A nanobody against a BolA family transcriptional regulator

A phenylalanine in a loop just beyond a helix was the landmark of this site, an aromatic side chain among mostly polar and charged neighbours. It belonged to the target, a BolA family transcriptional regulator from Pseudomonadota.

Target sequence: MSARSDEIHHLLMQAFNPSALQVEDESWKHAGHTGAKESGGGHFVVHITAAKFSGKSRIACHRMVNQTLKDKFGPMIHALSIHTKAL

Starting nanobody sequence: QVQLVESGGGSVQAGGSLRLSCAASGSIDWILRMGWYRQAPGKQRELVAAIWSNGITDYADFVKGRFTISRDNAKNTVYLQMNSLKPEDTAVYYCKARDLLGSPDDDEYQYWGQGTQVTVSS

Modelled complex:
């Protein structure tokens, strides 16, 4: 629903052409007061089903997703939980 | 195996400076974030400063411009320049590195150093 989750969704759609993609913004679970000036990134959960994951280990699939989004860590993404499925 | 080696800790008078270094070695795919946490006796470990691979930094509010974090991505090394040190900065300082595969939901691909003592005398 957030603008950041829409941007993540867009990037993953372009990179993987997935048959299913859900991006959840869970930043509210981590909105505590840390006493630190964070870069502003949120906490997201990705559920993605794509043909590109076929024949690959879970770690390899997670690497593919993280590398697609690596330039968004910091200002957009502080933490990312990834759930992949192959077709 | 990933290993983090801290150096540069020690004892200094209030108002003094120290420079911490942390070098990461081993089977690291790509370091997304490196930083420093500290823990004084009886207190929880707290973020001091962190730097992302793209150069963006995070600082704890108590730093107030006294510390500067920097990173040499080619050497997988992070530095913490600590100026205007105060007795309340006395703690064990821990280096932390998060691999690109790391997740806050588990400890995999997140690595800690053994810590280096910083002692600031009044």
């Amino acid at each position: 629903m957030s603008a950041r989750s829409d941007e993540i969704h867009h990037l993953l759609m372009q990179a993987f052409n997935p048959s299913a993609l859900q991006v959840e913004d869970e930043s509210w679970k981590h909105a505590g007061h840390t006493g630190a000036k964070e870069s502003g990134g949120g906490h997201f959960v990705v559920h993605i089903t794509a043909a590109k994951f076929s024949g690959k280990s879970r770690i390899a699939c997670h690497r593919m997703v993280n590398q697609t989004l690596k330039d968004k860590f910091g200002p957009m993404i502080h933490a990312l939980s990834i759930h992949t499925k192959a077709l | 195996q990933v290993q983090l080696v801290e150096s540069g800790g020690g004892s200094v008078q209030a108002g003094g400076s120290l420079r911490l270094s942390c070098a990461a070695s081993g089977s690291i795919d790509w370091i997304l974030r490196m930083g420093w946490y500290r823990q004084a006796p009886g207190k929880q470990r707290e973020l001091v400063a962190a730097i992302w691979s793209n150069g963006i930094t995070d600082y704890a509010d108590f730093v107030k411009g006294r510390f500067t974090i920097s990173r040499d991505n080619a050497k997988n090394t992070v530095y913490l320049q600590m100026n205007s040190l105060k007795p309340e900065d006395t703690a064990v300082y821990y280096c932390k590195a998060r691999d690109l595969l790391g997740s806050p939901d588990d400890d995999e691909y997140q690595y800690w150093g053994q810590g280096t003592q910083v002692t600031v005398s009044s």

Every structure and outcome here was computed, and none was measured. Numbering runs sequentially along each chain, without an antibody scheme. In each round a script mutated the best nanobody so far, the incumbent.

In the starting model, the binder's CDR1 paired Asp29 with target Arg63 and Arg33 with target Glu38. CDR2 laid Trp52 against target Phe73, Gly74 and His78, while CDR3 set Leu100 and Leu101 on the target helix carrying His62, Arg63, Asn66 and Gln67.

1. The mutations were Y59S/R98G, and predicted binding worsened. Arg98 in CDR3 had hydrogen-bonded to the backbone of target His78, whereas Tyr59 in CDR2 had only grazed target Lys37. The variant could not be placed reliably. Losing that bond and loosening CDR3 with glycine was a plausible cause, though the two mutations were not separated.

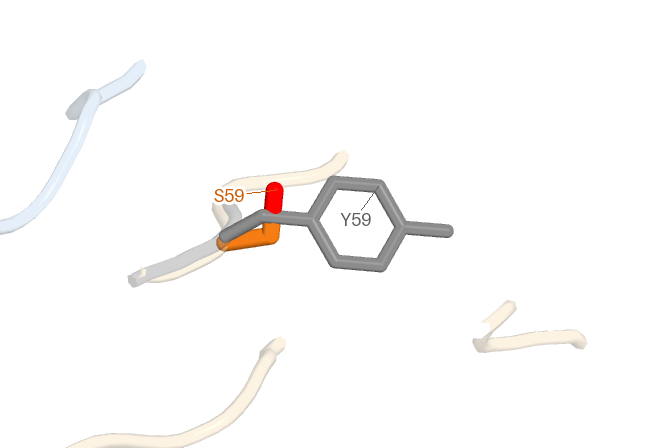
Y59S is laid onto the earlier pose, with the old side chain gray and the new one orange; target residues, blue in close-ups, are too distant to be drawn here. These views use one predicted model apiece and draw its polar contacts as dashes; the text goes by what most predictions agree on, which may be fewer bonds.

2. R33Y/D58A was evaluated, and the result was a looser predicted binder than the incumbent. Binder Arg33 had supplied the salt bridge to target Glu38, and binder Asp58 had rested against that glutamate while hydrogen-bonding to target Ser39. No dependable pose emerged, perhaps because two polar attachments to one loop went at once.

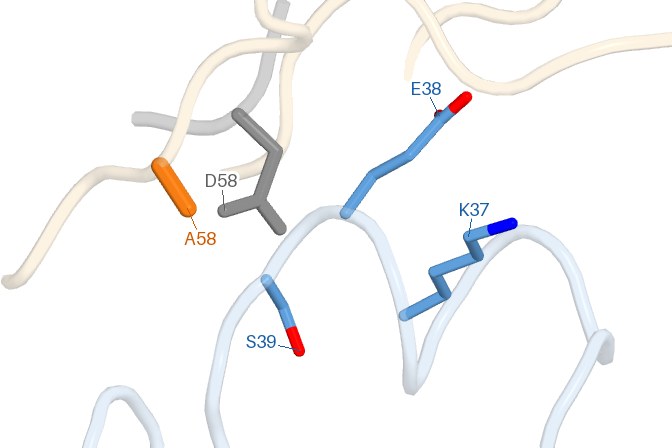
D58A is shown beside target Lys37, Glu38 and Ser39.

3. This round tried R98Y/S103R, and modelled binding dropped. Tyrosine replaced the arginine that bonded to the target's His78 backbone, while a long, charged side chain replaced a serine that had brushed target Leu80 and Ser81. With no settled pose, the new arginine evidently did not make up for the old one.

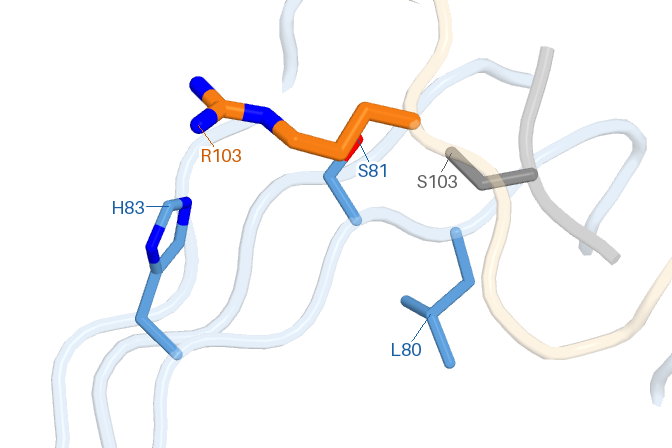
S103R is shown near target Leu80, Ser81 and His83.

4. All told, the R33L/Y59G/L101F variant was predicted to bind more weakly. It removed the charge facing target Glu38 and the ring near target Lys37, and enlarged the leucine lying on target His62 and Arg63. Its placement was uncertain, so lost charge pairing could not be distinguished from crowding at the helix.

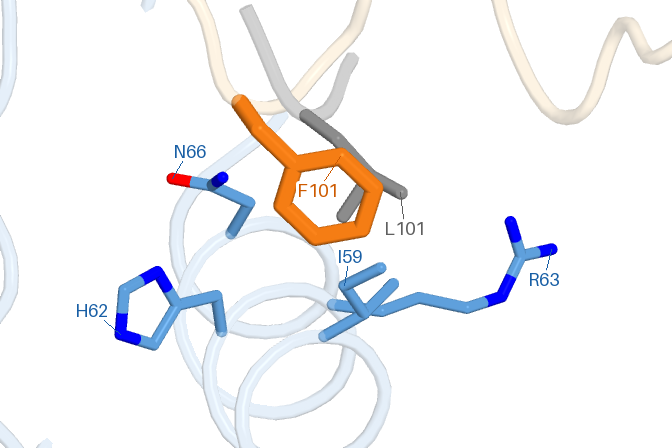
L101F is shown with target Ile59, His62, Arg63 and Asn66.

5. Once I28T/N54V/L100Y was made, the binder was predicted to grip more tightly than the incumbent. Binder Leu100 had contacted target Asn66 and Gln67, with a backbone hydrogen bond to the former; Tyr100 instead lay against target Asn66, Lys70 and Phe73. A broad ring plausibly suited the lysine's aliphatic stem and the neighbouring phenyl group. Binder position 54 traded a hydrogen bond to the target's Phe73 backbone for contact with Asp71, while position 28 had no lasting contact either way. The pose also shifted, and binder Asp99 gained a salt bridge to target Arg63, so no single mutation could take the credit. All three were carried forward.

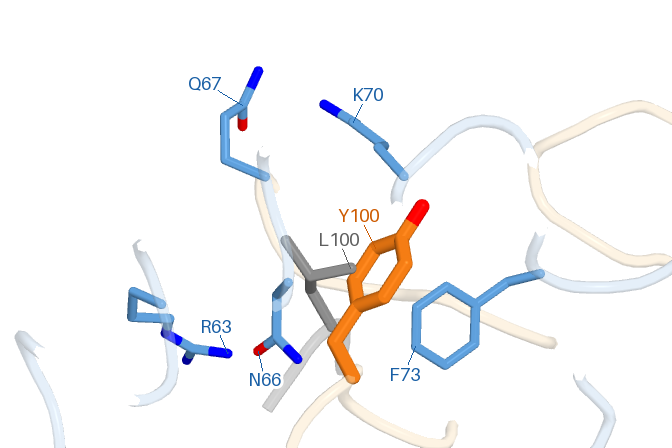
L100Y is shown among target Arg63, Asn66, Gln67, Lys70 and Phe73.

6. The mutations were R98S/Y100G/D105N, and predicted binding worsened sharply. CDR3 gave up both the arginine bonded to target His78 and the ring against target Asn66, Lys70 and Phe73, and no convincing pose remained. Binder Asp105 had only skimmed target His30 and His33, so its replacement probably mattered less.

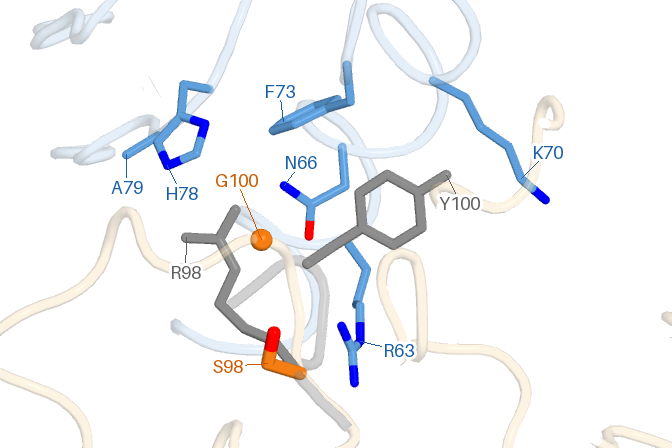
Y100G/R98S is laid onto the earlier pose beside target Asn66, Lys70, Phe73 and His78.

7. D58F/L101N/D105E was evaluated, giving a far looser predicted binder than the incumbent. Binder Asp58 had touched target Glu38 and Ser39, close to the glutamate's like charge, but any relief from removing that repulsion was outweighed. The variant had no reliable placement. Bulk at position 58, or a polar amide replacing leucine against target His62 and Arg63, seemed likelier causes than lengthening the binder's peripheral Asp105.

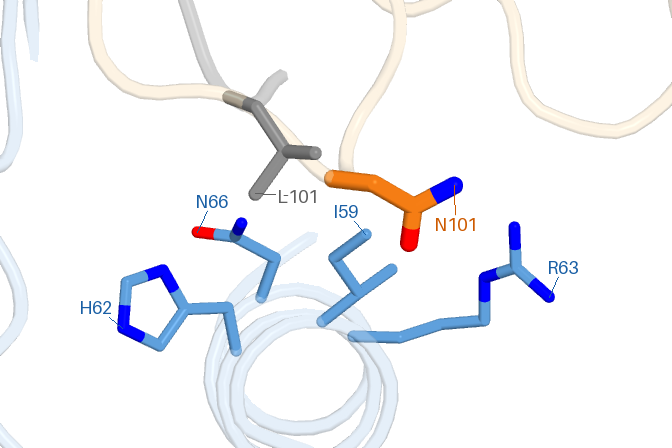
L101N is shown with target Ile59, His62, Arg63 and Asn66.

8. This round tried I56T/Y59H, and modelled binding rose. Binder Ile56 had leaned on target Pro75, whereas threonine only brushed it and Ser39. Binder His59 made a backbone-to-backbone hydrogen bond with target Lys37, where the incumbent's tyrosine had no persistent contact. Framework Asp61 added another with target Gly35 and settled against Gly35 and Ala36. Since these bonds used main-chain atoms, the mutations probably helped indirectly, by letting the two chains align. Both were kept.

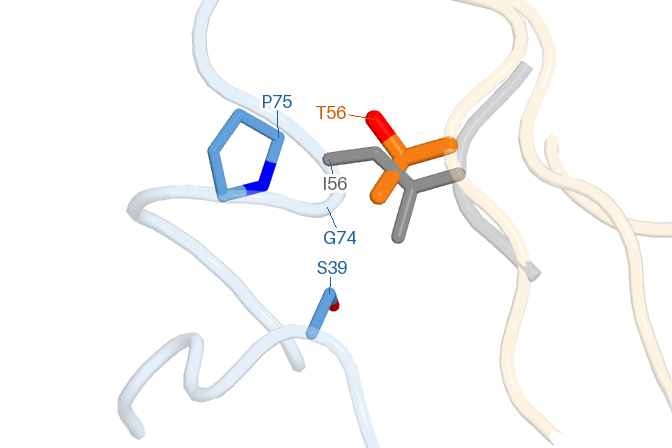
I56T is shown near target Ser39, Gly74 and Pro75.

9. Overall, the V54A/L101D variant was predicted to bind much more weakly. Binder Asp101 formed a salt bridge with target Arg63, but lacked the leucine's contact with target His62, and binder Asp99 lost its own bridge to that arginine. The new acid apparently just displaced an existing partner. Binder Ala54 scarcely reached target Asp71, and binder Tyr100 lost target Lys70 while gaining a backbone hydrogen bond to Asn66.

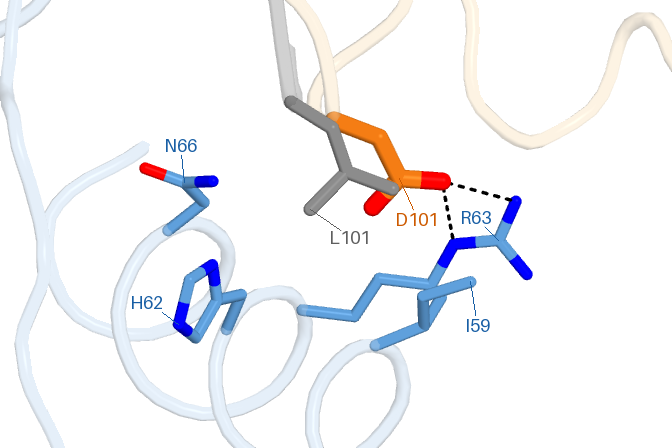
L101D is shown with target Ile59, His62, Arg63 and Asn66.

10. Once T56S/D58P was made, the expected grip was far looser than the incumbent's. Binder Thr56 had made only glancing contacts, but Asp58 had touched target Glu38 and hydrogen-bonded to the Ser39 backbone. No trustworthy pose was found. Proline, which restricts the main chain and has no polar side chain, may have disrupted the pairing with this target loop.

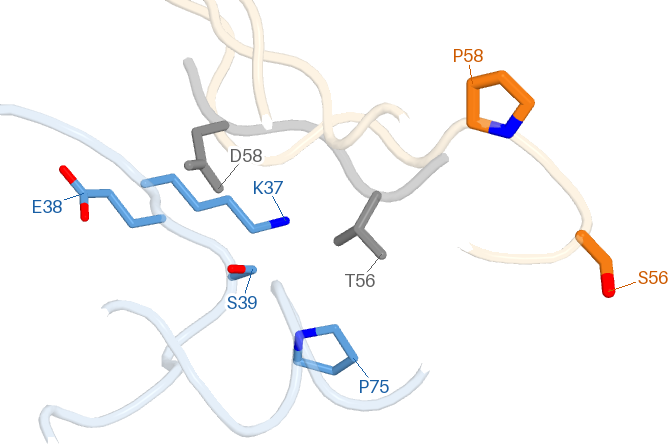
D58P/T56S is laid onto the earlier pose beside target Lys37, Glu38, Ser39 and Pro75.

11. The mutations were W52H/Y100L, and predicted binding worsened greatly. Binder Trp52 had covered target Phe73, Gly74 and His78, and binder Tyr100 had met the same phenylalanine. Shrinking both left the pose unresolved, presumably because too little surface remained around that ring.

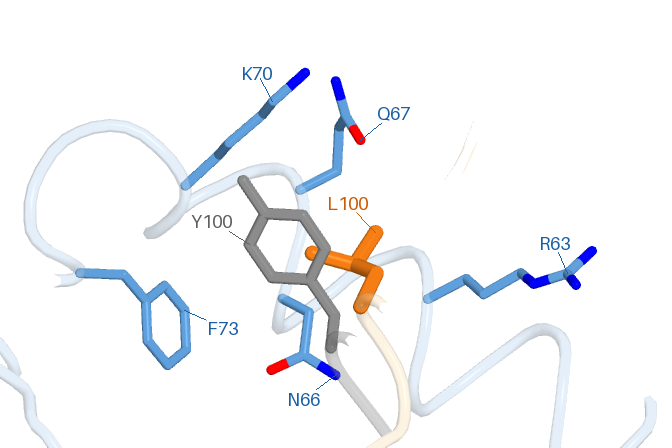
Y100L is shown among target Arg63, Asn66, Gln67, Lys70 and Phe73.

12. W30E/L32I/H59D was evaluated, and it was a looser predicted binder than the incumbent. Binder Glu30 kept the tryptophan's contact with target Arg63 and added a salt bridge, Ile32 still touched target Phe73, and Asp59 retained the backbone bond to target Lys37. Binder Asp58 and Tyr100 even gained hydrogen bonds, to target Ser39 and Asn66 respectively. The contacts did not explain the loss.

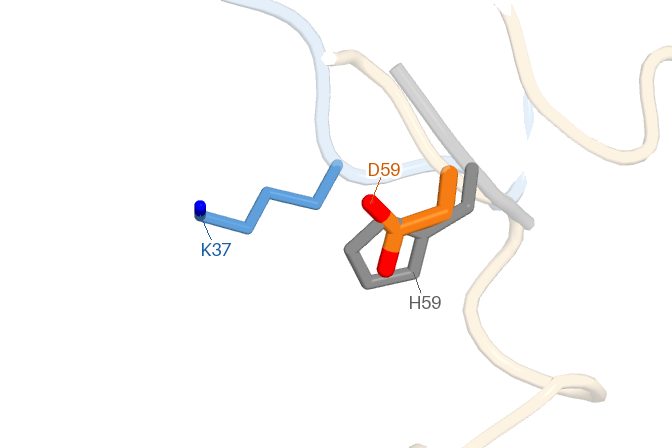
H59D is shown beside target Lys37.

13. This round tried R33N/Y100L/D105E, and modelled binding dropped steeply. In the incumbent, Arg33 only grazed target His78, and Asp105 only grazed target His30. That left removal of the tyrosine from target Asn66, Lys70 and Phe73 as the leading suspect, although there was no reliable pose to inspect.

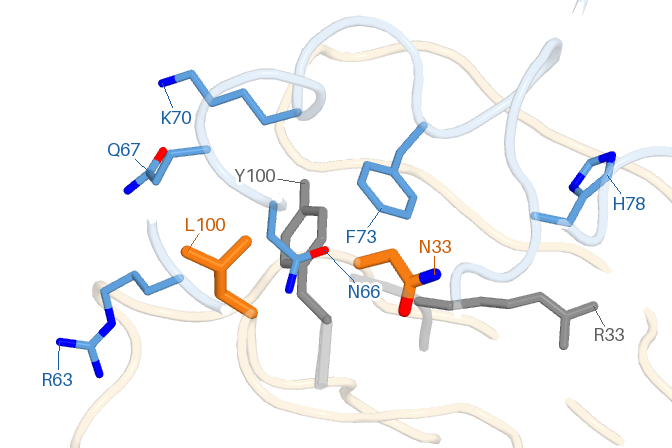
Y100L/R33N is shown with target Asn66, Lys70, Phe73 and His78.

14. All told, the L32A/S103I/D106S variant was predicted to bind more strongly. Binder Ala32 gave up the leucine's contact with target Phe73. Binder Ile103 lightly touched target Ala79, Leu80 and Ser81, where serine had made no consistent contact, and position 106 had no regular partner before or after. Elsewhere, binder Trp30 gained contact with target Asn66, and binder Pro104 with target His43. The benefit may have come from the loops settling differently, and all three mutations were retained.

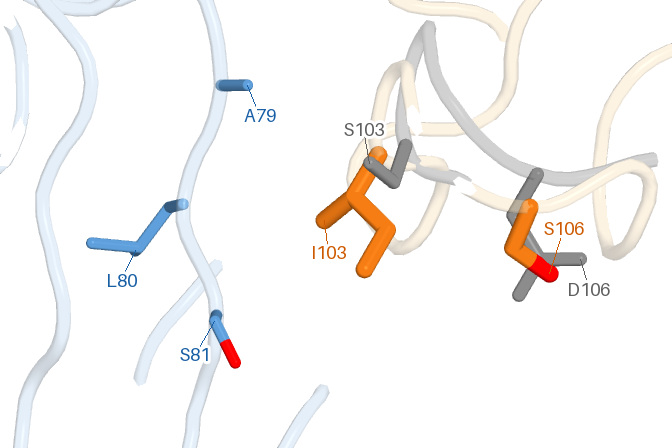
S103I/D106S is shown with target Ala79, Leu80 and Ser81.

15. Once W52A/H59Q/G102M was made, the predicted grip was much looser than the incumbent's. Alanine removed the indole from target Phe73, Gly74 and His78, and methionine added bulk where glycine had skimmed target Ala79. Either could have explained the lack of a stable placement. Glutamine could in principle have kept the backbone bond to target Lys37, but its effect was not isolated.

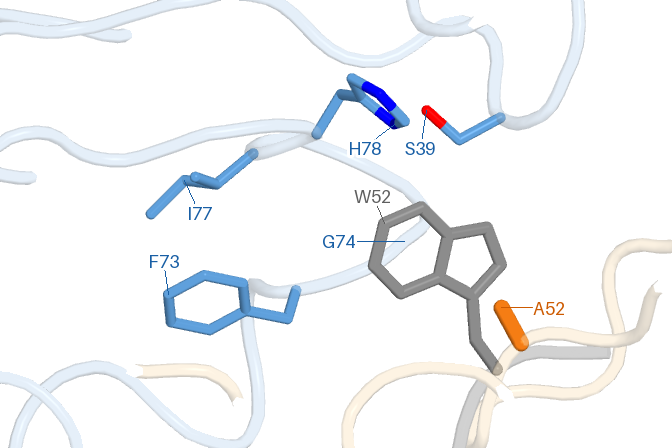
W52A is shown with target Ser39, Phe73, Gly74, Ile77 and His78.

16. The mutations were V54R/D58L/Y100N, and predicted binding worsened severely. Arginine in place of valine might have paired with target Asp71, but no credible pose supported that. Leucine could not reproduce the aspartate's polar chemistry at the target's Ser39 backbone, and asparagine was probably too small to span target Asn66, Lys70 and Phe73.

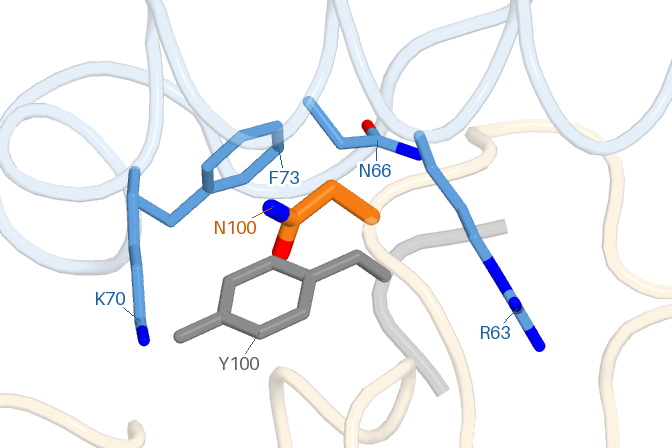
Y100N is shown among target Arg63, Asn66, Lys70 and Phe73.

The best design came from round 14 and carried I28T/L32A/N54V/I56T/Y59H/L100Y/S103I/D106S. It was predicted to bind far better than the starting nanobody, with a confidently modelled interface.

Final sequence: QVQLVESGGGSVQAGGSLRLSCAASGSTDWIARMGWYRQAPGKQRELVAAIWSVGTTDHADFVKGRFTISRDNAKNTVYLQMNSLKPEDTAVYYCKARDYLGIPDSDEYQYWGQGTQVTVSS

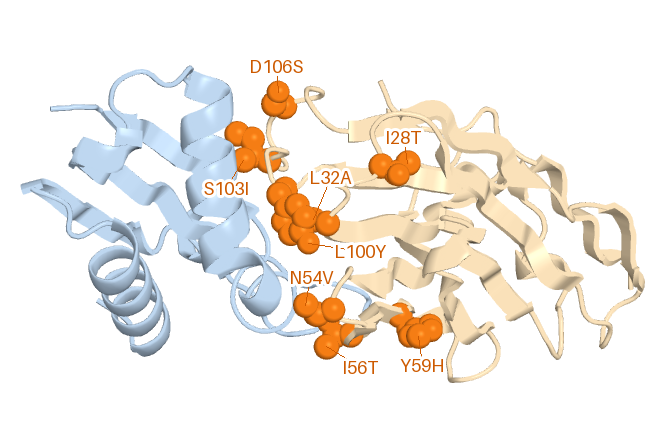
The whole final complex is shown with the target pale blue, the binder pale orange and the side chains that differ from the start as orange spheres.

The predictions favored large aromatics around target Phe73: binder Trp52 toward target Gly74 and His78, and binder Tyr100 toward target Asn66 and Lys70. Along the helix, they favored binder Leu101 against target His62 and Arg63, with binder Trp30 alongside, Asp99 as the arginine's acidic partner, and Val54 against target Asp71. The target's backbone was held at Ser39, Lys37, Gly35 and His78 by binder Asp58, His59, Asp61 and Arg98 respectively, while binder Pro104 rested on target His43 and Ala79.

The predictions disfavored variants that shrank either aromatic at binder positions 52 and 100, replaced Arg98 or Leu101, or put a nonpolar residue at 58. Extra acids facing target Arg63 also fared poorly, even when they formed salt bridges. Because every round combined mutations, these preferences remained inferences about individual positions.